# Side-chain swaps in a nanobody against a UspA domain

The target is a bacterial UspA domain-containing protein.

Target sequence: MNIVVAYRKSHLHTKLLEEAIKQARTSEGTIHLITSLPGGPRQSVEELDESQNALDEAVQIVEKENIPCEAHLLVRGQSSGEDIVQFAQEHDAGLIIIGVEKKSKVGKFIMGSTAQHVVLQADCPVFTVK

Starting nanobody, numbered sequentially along the chain: QVQLVESGGGSVQPGESLRLSCQASGRSISGDIMAWYRQAPGKQRELVARIDSGGITTYGDSAWGRFTISRDNTRNTVYLQMTSLNVEDTAVYYCNGQSINLERGLDITIYWGRGTQVTVSS

Predicted starting complex, target first:
């Protein structure tokens, strides 16, 4: 089973990787870590480098658990939600794992536009990590 | 999906040479950027050598003048010739590939081998 992880370095990155590893073990799956960037003339070289470094670090964590892993940096000129869904379709993903950050207003949980797009448009189960 | 398998690692004495091989399967790697990285215990993984699809090479500081990366696209294989080895070269050596696809903008796929141990000890 192909597991797609919408990855970036954040306070959730440990939980994202832990859940991905857990799911890959139970399914004997392959982890695809993806980072989507907007690109275009405003795309900084520093942001590309930082994203690639973060992906490399995450791959090392997954490899230590003896789980097959690839990293993907996508600069396709579309939204991150579109990139995630399209990538999952292209790889016949059986699961998408995505972080959802709290927007703390009386403890209510608010889903950003990327997560909303993925939940509504994905063809496979979506596992949210908060 | 490319799978990389490294071989040629082992134990050697200081001053000796080793040649590492990285065999790729699943598809041709002739269009990819290939590299060797290494990781010593307790250290971060570092670039040793890189070779692009046209054969242009780049070397990390630790490898300069002692190591040579090469590729044989007909055998789908990448090599690292290591000479004048010393104790500080003791590490796991990883083969790495990077595929760039421009059909939909820019897609960079990064994939790794599982590594081969090189131990340099007297």

None of these binders has been made or assayed, so every structure and binding effect here is a prediction.

## 1. L106→V/I108→F

The first parent is the starting nanobody, whose placement on the target is too uncertain to assign contacts to its CDR3 residues L106 and I108. The mutant's predicted affinity decreases. Shortening one hydrophobic side chain and enlarging the other leaves the placement unresolved, and both swaps are dropped.

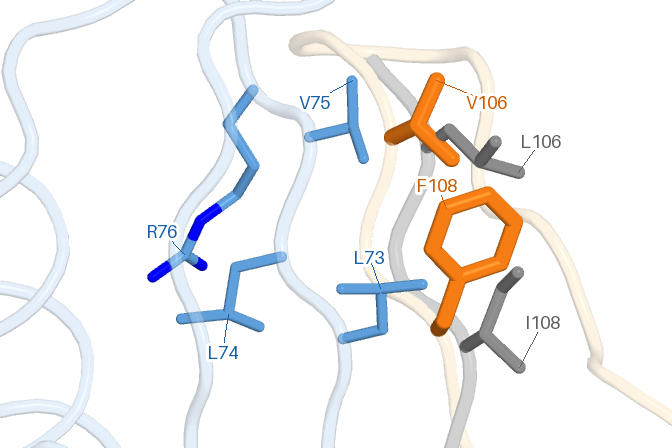
L106→V/I108→F beside target L73, V75 and R76, with old side chains gray, new ones orange and target residues blue. Dashes in these pictures mark polar contacts in a single prediction; the discussion ignores those that don't recur across predictions.

## 2. S28→N/R104→N

Binder S28 lies in CDR1 and R104 in CDR3, neither with a known partner. Should the binder carry both asparagines, its affinity is expected to fall. A positive charge is lost, but with no reliable complex the cause stays open. The parent stands.

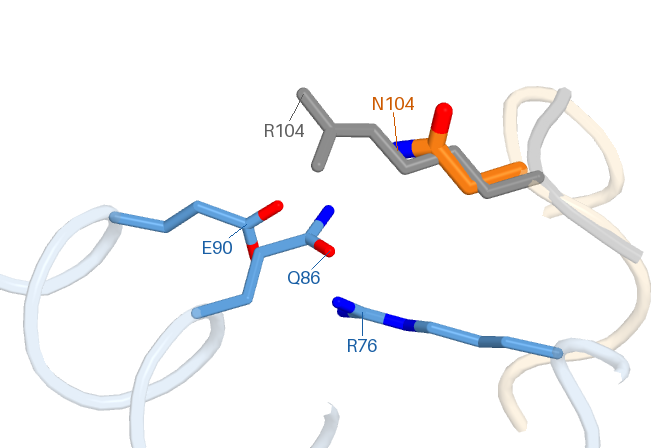
R104→N with target R76, Q86 and E90.

## 3. G105→K/D107→L

These swaps replace a flexible glycine and an acid in CDR3, whose contacts are unknown. The predicted effect on binding is negative. The loop becomes more positive without finding a definite site, and the mutant is set aside.

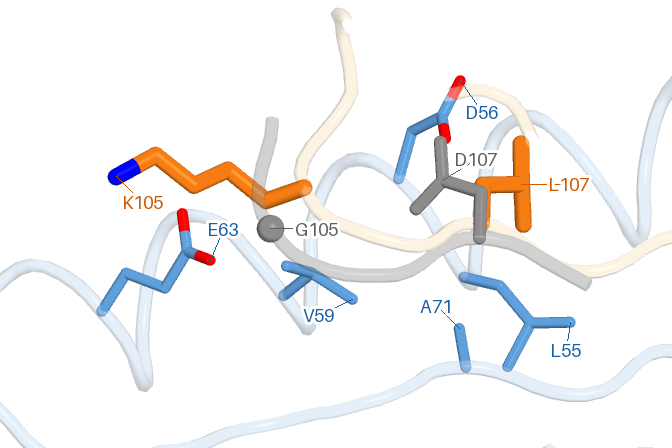
G105→K/D107→L near target L55, D56 and E63, with the parent overlaid on the mutant's pose.

## 4. R104→Q/G105→F

Binder R104 and G105, still without assignable partners, give way to an amide and an aromatic ring. Computed affinity decreases. This complex is also uncertain, so contacts offer no explanation, and neither swap is kept.

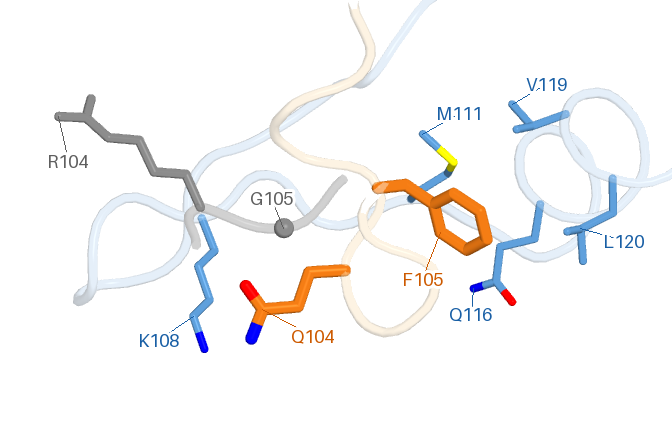
R104→Q/G105→F near target M111, Q116 and L120, with the parent overlaid on the mutant's pose.

## 5. R104→V/Y111→L

Two large CDR3 side chains with undefined contacts become smaller and aliphatic. With this pair, affinity is predicted to fall. Both positions lose side-chain hydrogen bonding, though no dependable structure shows whether that matters. The parent stays.

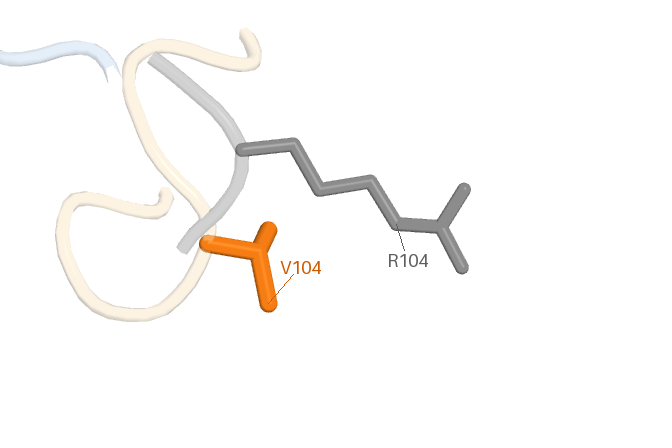
R104→V, with the parent overlaid on the mutant's pose and no target residue near enough to draw.

## 6. T109→V/Y111→H

Binder T109 trades its hydroxyl for a methyl, and Y111 takes a smaller ring; neither has an established contact. The modelled effect on binding is negative. The mutant's position remains unclear, and the starting nanobody continues as parent.

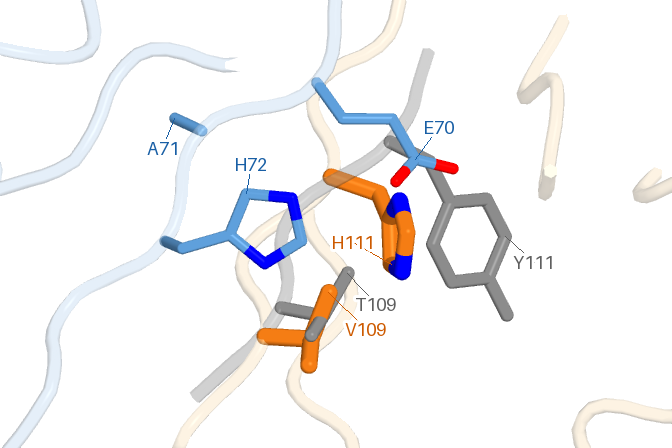
T109→V/Y111→H with target E70, A71 and H72.

## 7. M34→I/S53→G

Binder M34 in CDR1 and S53 in CDR2 likewise have no identifiable partners. Predicted affinity increases greatly, and this mutant becomes the parent.

A well-defined complex appears, with CDR3 lying along the target's strand from A71 to V75, yet neither I34 nor G53 makes steady contact. Position 34 usually points into a nanobody's core, and glycine eases tight turns, so the benefit may come through the binder's own shape. The two contributions cannot be separated.

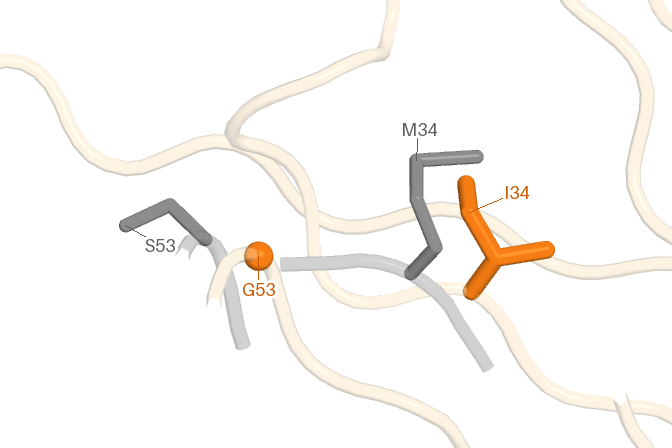
M34→I/S53→G, with no target residue near enough to draw.

## 8. L106→F/I108→W

Binder L106 rests against target V75, and I108 against target Q52 and L73; their backbones hydrogen-bond to those of V75 and L73, respectively. Should both become aromatic, affinity is expected to fall steeply. The complex loses its definition, perhaps because the new side chains fit poorly where two backbones must lie close. The swaps are discarded.

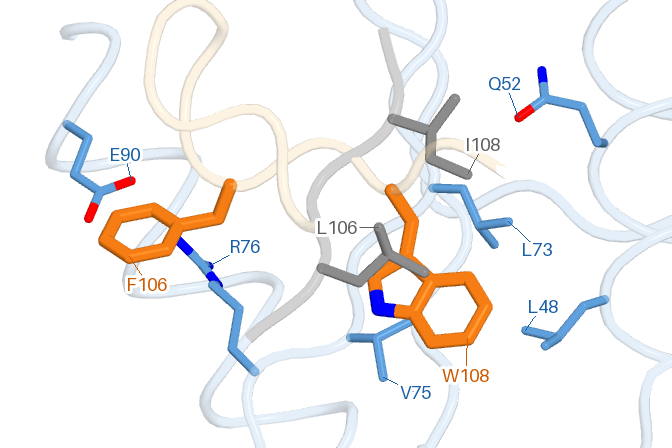
L106→F/I108→W with target Q52, L73 and V75.

## 9. G105→I/T109→A

Binder G105 only grazes target V75, while T109 lies against target E70 and H72 and hydrogen-bonds to the latter. The predicted effect is strongly negative, so the parent stays. No reliable arrangement remains. Alanine lacks threonine's hydroxyl and strand-favoring branch, and isoleucine restricts a backbone that glycine leaves free; either could be responsible.

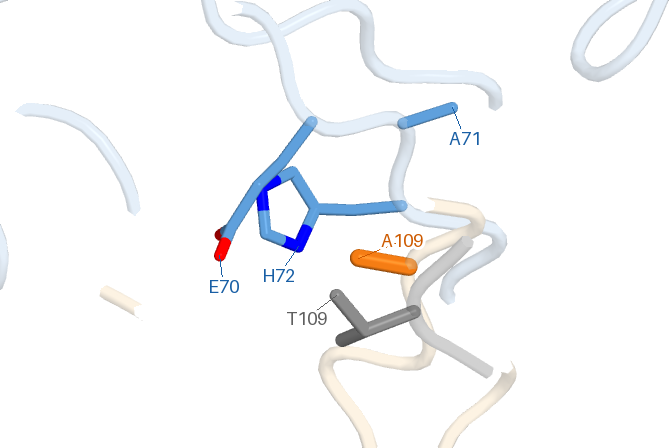
T109→A with target E70, A71 and H72, the mutant overlaid on the parent's pose.

## 10. R104→V/I110→F

Binder R104 forms a salt bridge with target E90 while touching the like-charged target R76. Binder I110 makes a backbone hydrogen bond to target A71. Computed affinity decreases sharply, and the mutant is dropped. Its contacts cannot be resolved, but valine cannot form the salt bridge, and phenylalanine may disturb the strand pairing.

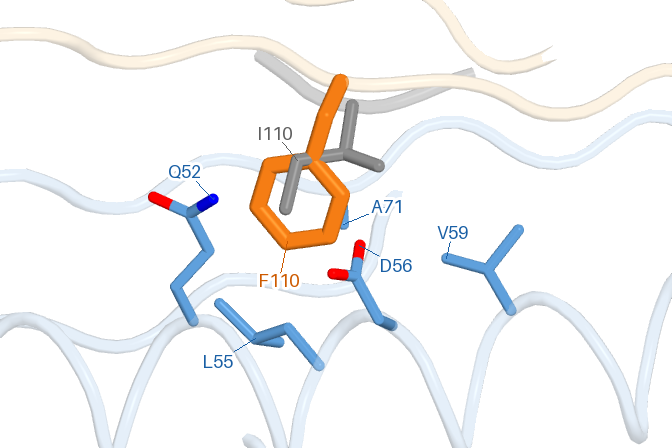
I110→F with target Q52, L55 and A71.

## 11. S99→H/N101→S

S99 and N101 sit early in CDR3 and make no lasting contact with the target. With both swapped, affinity is predicted to hold roughly steady. The new residues also stay clear, which probably explains the tolerance. Binder I108 loses its packing against target Q52, and binder W112 its packing against target D56, at little apparent cost. The parent is retained.

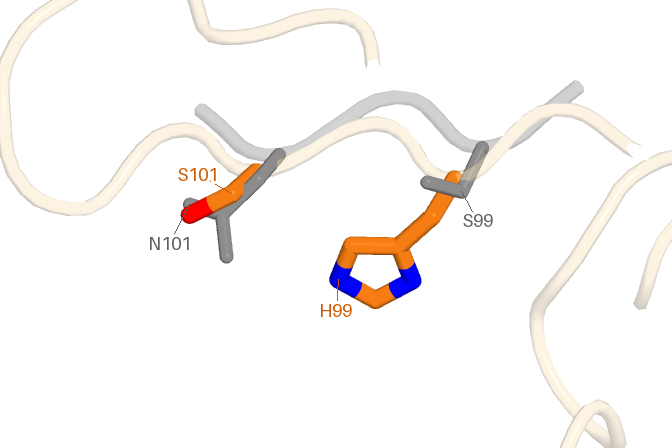
S99→H/N101→S, with no target residue within drawing range.

## 12. R104→D/L106→F

These swaps alter the binder residues that meet target E90 and R76 (R104) and target V75 (L106). The modelled effect on binding is strongly negative, and neither is kept. The placement becomes uncertain. Aspartate might suit target R76 but would repel E90, and the accompanying phenylalanine prevents blaming the charge reversal alone.

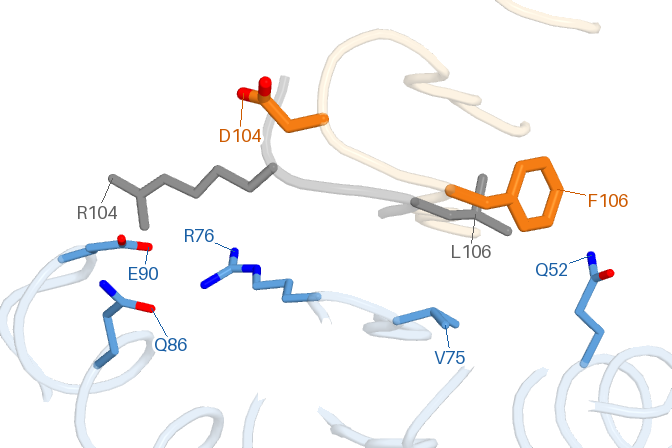
R104→D/L106→F with target V75, R76 and E90, the mutant overlaid on the parent's pose.

## 13. T109→Y/I110→Y

Binder T109 contacts target E70 and H72, and I110 pairs with the backbone of target A71. The double-tyrosine mutant's predicted affinity decreases greatly, leaving the parent in place. No clear binding mode survives. Neighboring strand residues point to opposite faces, so these swaps may spoil the fit on both sides.

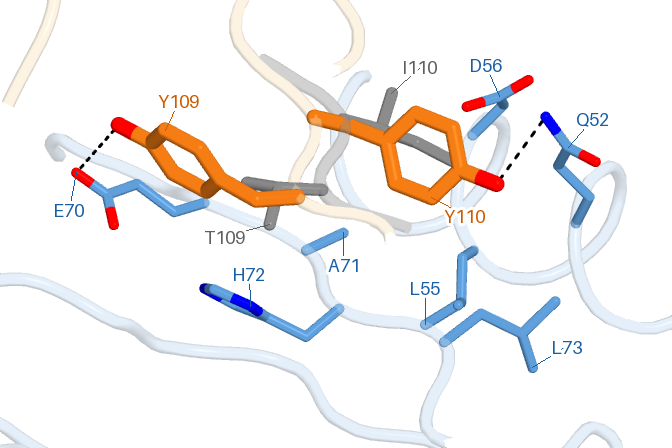
T109→Y/I110→Y with target L55, E70, A71 and H72.

## 14. S30→K/T58→D

Binder S30 in CDR1 and T58 in CDR2 have no steady partners. Should the binder carry these two charges, its affinity is expected to stay about the same. Neither new residue engages the target, although binder Q1 now touches target P68. The charges probably face solvent, and the parent is unchanged.

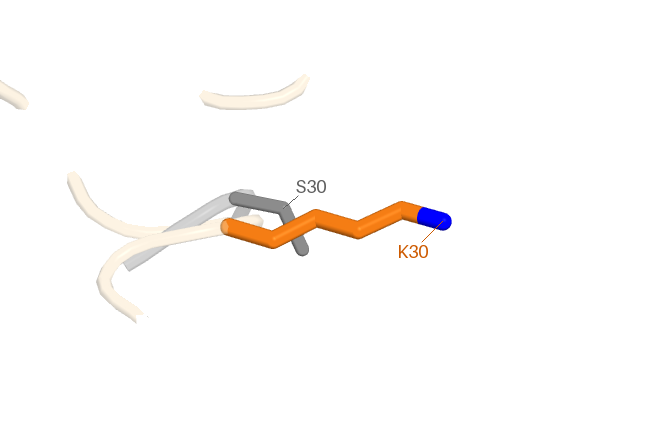
S30→K, with no target residue near enough to draw.

## 15. I108→L/I110→L

Binder I108 and I110 hydrogen-bond to the backbone of target L73 and A71, and I108 also leans on target Q52 and L73. The computed effect is strongly negative, and the swaps are dropped. The complex is no longer well determined, although leucine matches isoleucine in size. Shape may be what counts: isoleucine branches at the β carbon, which favors an extended strand, and every replacement tried at these positions lacks that branch.

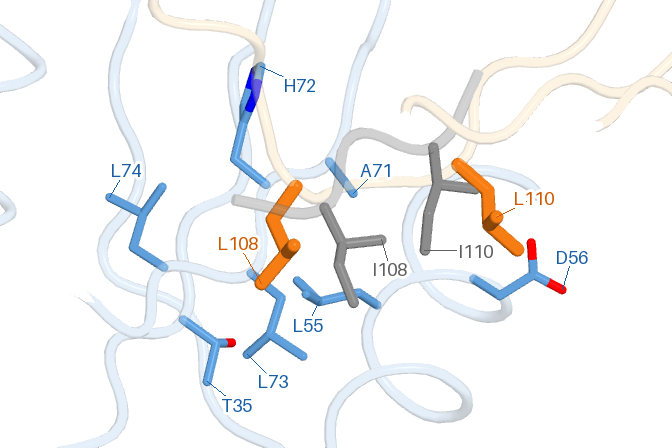
I108→L/I110→L with target L55, A71 and L73, the mutant overlaid on the parent's pose.

## 16. L106→F/D107→K

Binder L106 holds target V75, while D107 lies against target L74 and forms a salt bridge with target R76. Predicted affinity decreases sharply, so the parent stays. The mutant has no trustworthy placement. Lysine would turn attraction to R76 into repulsion, though L106→F, common to mutants 8 and 12, may also contribute.

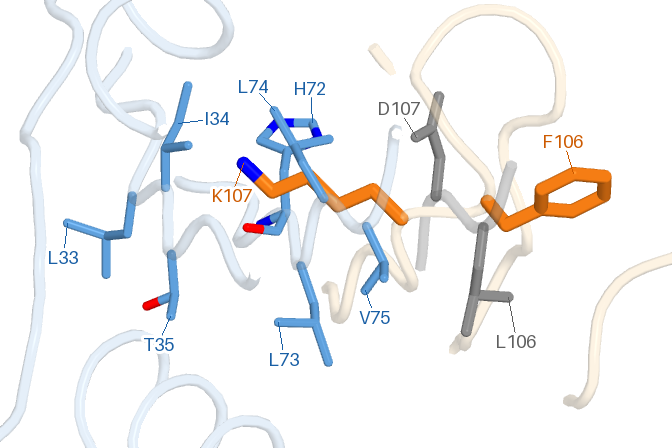
L106→F/D107→K with target L73, L74 and V75, the mutant overlaid on the parent's pose.

## 17. G31→N/Q98→R

Binder G31 in CDR1 has no steady contact, and Q98, at the base of CDR3, just brushes target Q52. With both swaps, affinity is predicted to rise greatly, and the mutant becomes the parent.

R98 forms a salt bridge with D56 on the target's helix, while N31 remains unengaged. Binder I110 now nestles against target Q52 and L55, and binder R114 hydrogen-bonds to the backbone of target E63. Binder R45, R104 and I108 lose their packing against target Q60, R76 and Q52, respectively. Arginine's reach and charge plausibly anchor the binder to this acidic helix, but no mutant separates its effect from that of N31.

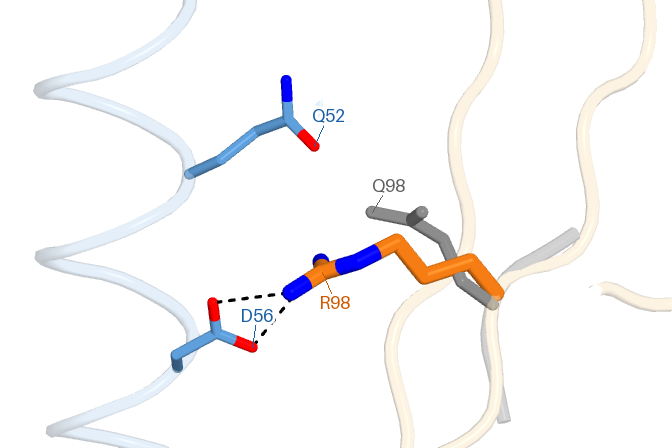
Q98→R with target Q52 and D56.

## 18. L106→N/I110→Y

Binder L106 pairs with and rests on target V75; I110 pairs with target A71 and fits against target Q52 and L55. The modelled effect on binding is strongly negative, and the parent stands. The complex again becomes indistinct. Polar asparagine is a poor partner for valine, and tyrosine may not fit between the target's strand and helix.

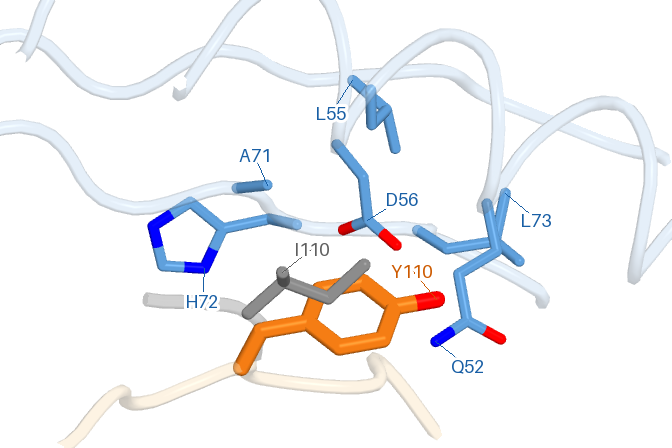
L106→N/I110→Y with target Q52, L55, A71 and L73.

## The resulting binder

The best design is mutant 17, carrying G31→N/M34→I/S53→G/Q98→R. Its interface is confidently modelled, and its predicted binding far exceeds that of the start.

Final sequence: QVQLVESGGGSVQPGESLRLSCQASGRSISNDIIAWYRQAPGKQRELVARIDGGGITTYGDSAWGRFTISRDNTRNTVYLQMTSLNVEDTAVYYCNGRSINLERGLDITIYWGRGTQVTVSS

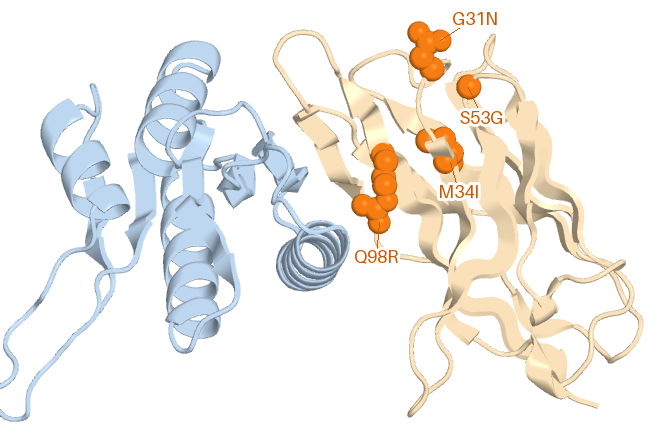
The final complex, with the target pale blue, the binder pale orange and side chains that differ from the start as orange spheres.

## What this target wants

The predictions favor a CDR3 that pairs with the target's strand, binder L106, I108 and I110 bonding to the backbone of target V75, L73 and A71. They favor aliphatic side chains there, leucine at 106 and isoleucine at 108 and 110, with a small hydroxyl-bearing T109 against target H72.

Complementary charges flank this pairing: binder R98 meets target D56, R104 meets E90, D107 meets R76, and R114 meets E63. The framework contributes too, though its contacts were never varied. Binder W112 covers target D56, V59 and Q60, R45 hydrogen-bonds to target Q60, and Q1 and V2 meet target E70.

The predictions also favor keeping binder I34, G53 and N31, although none steadily touches the target. They disfavor aromatic rings at 106 or 108–110, leucines in place of the two isoleucines, and lost or reversed charges at 104 and 107. Because all swaps came in pairs, these cautions apply more firmly to the segment from 104 to 110 as a whole than to any single residue.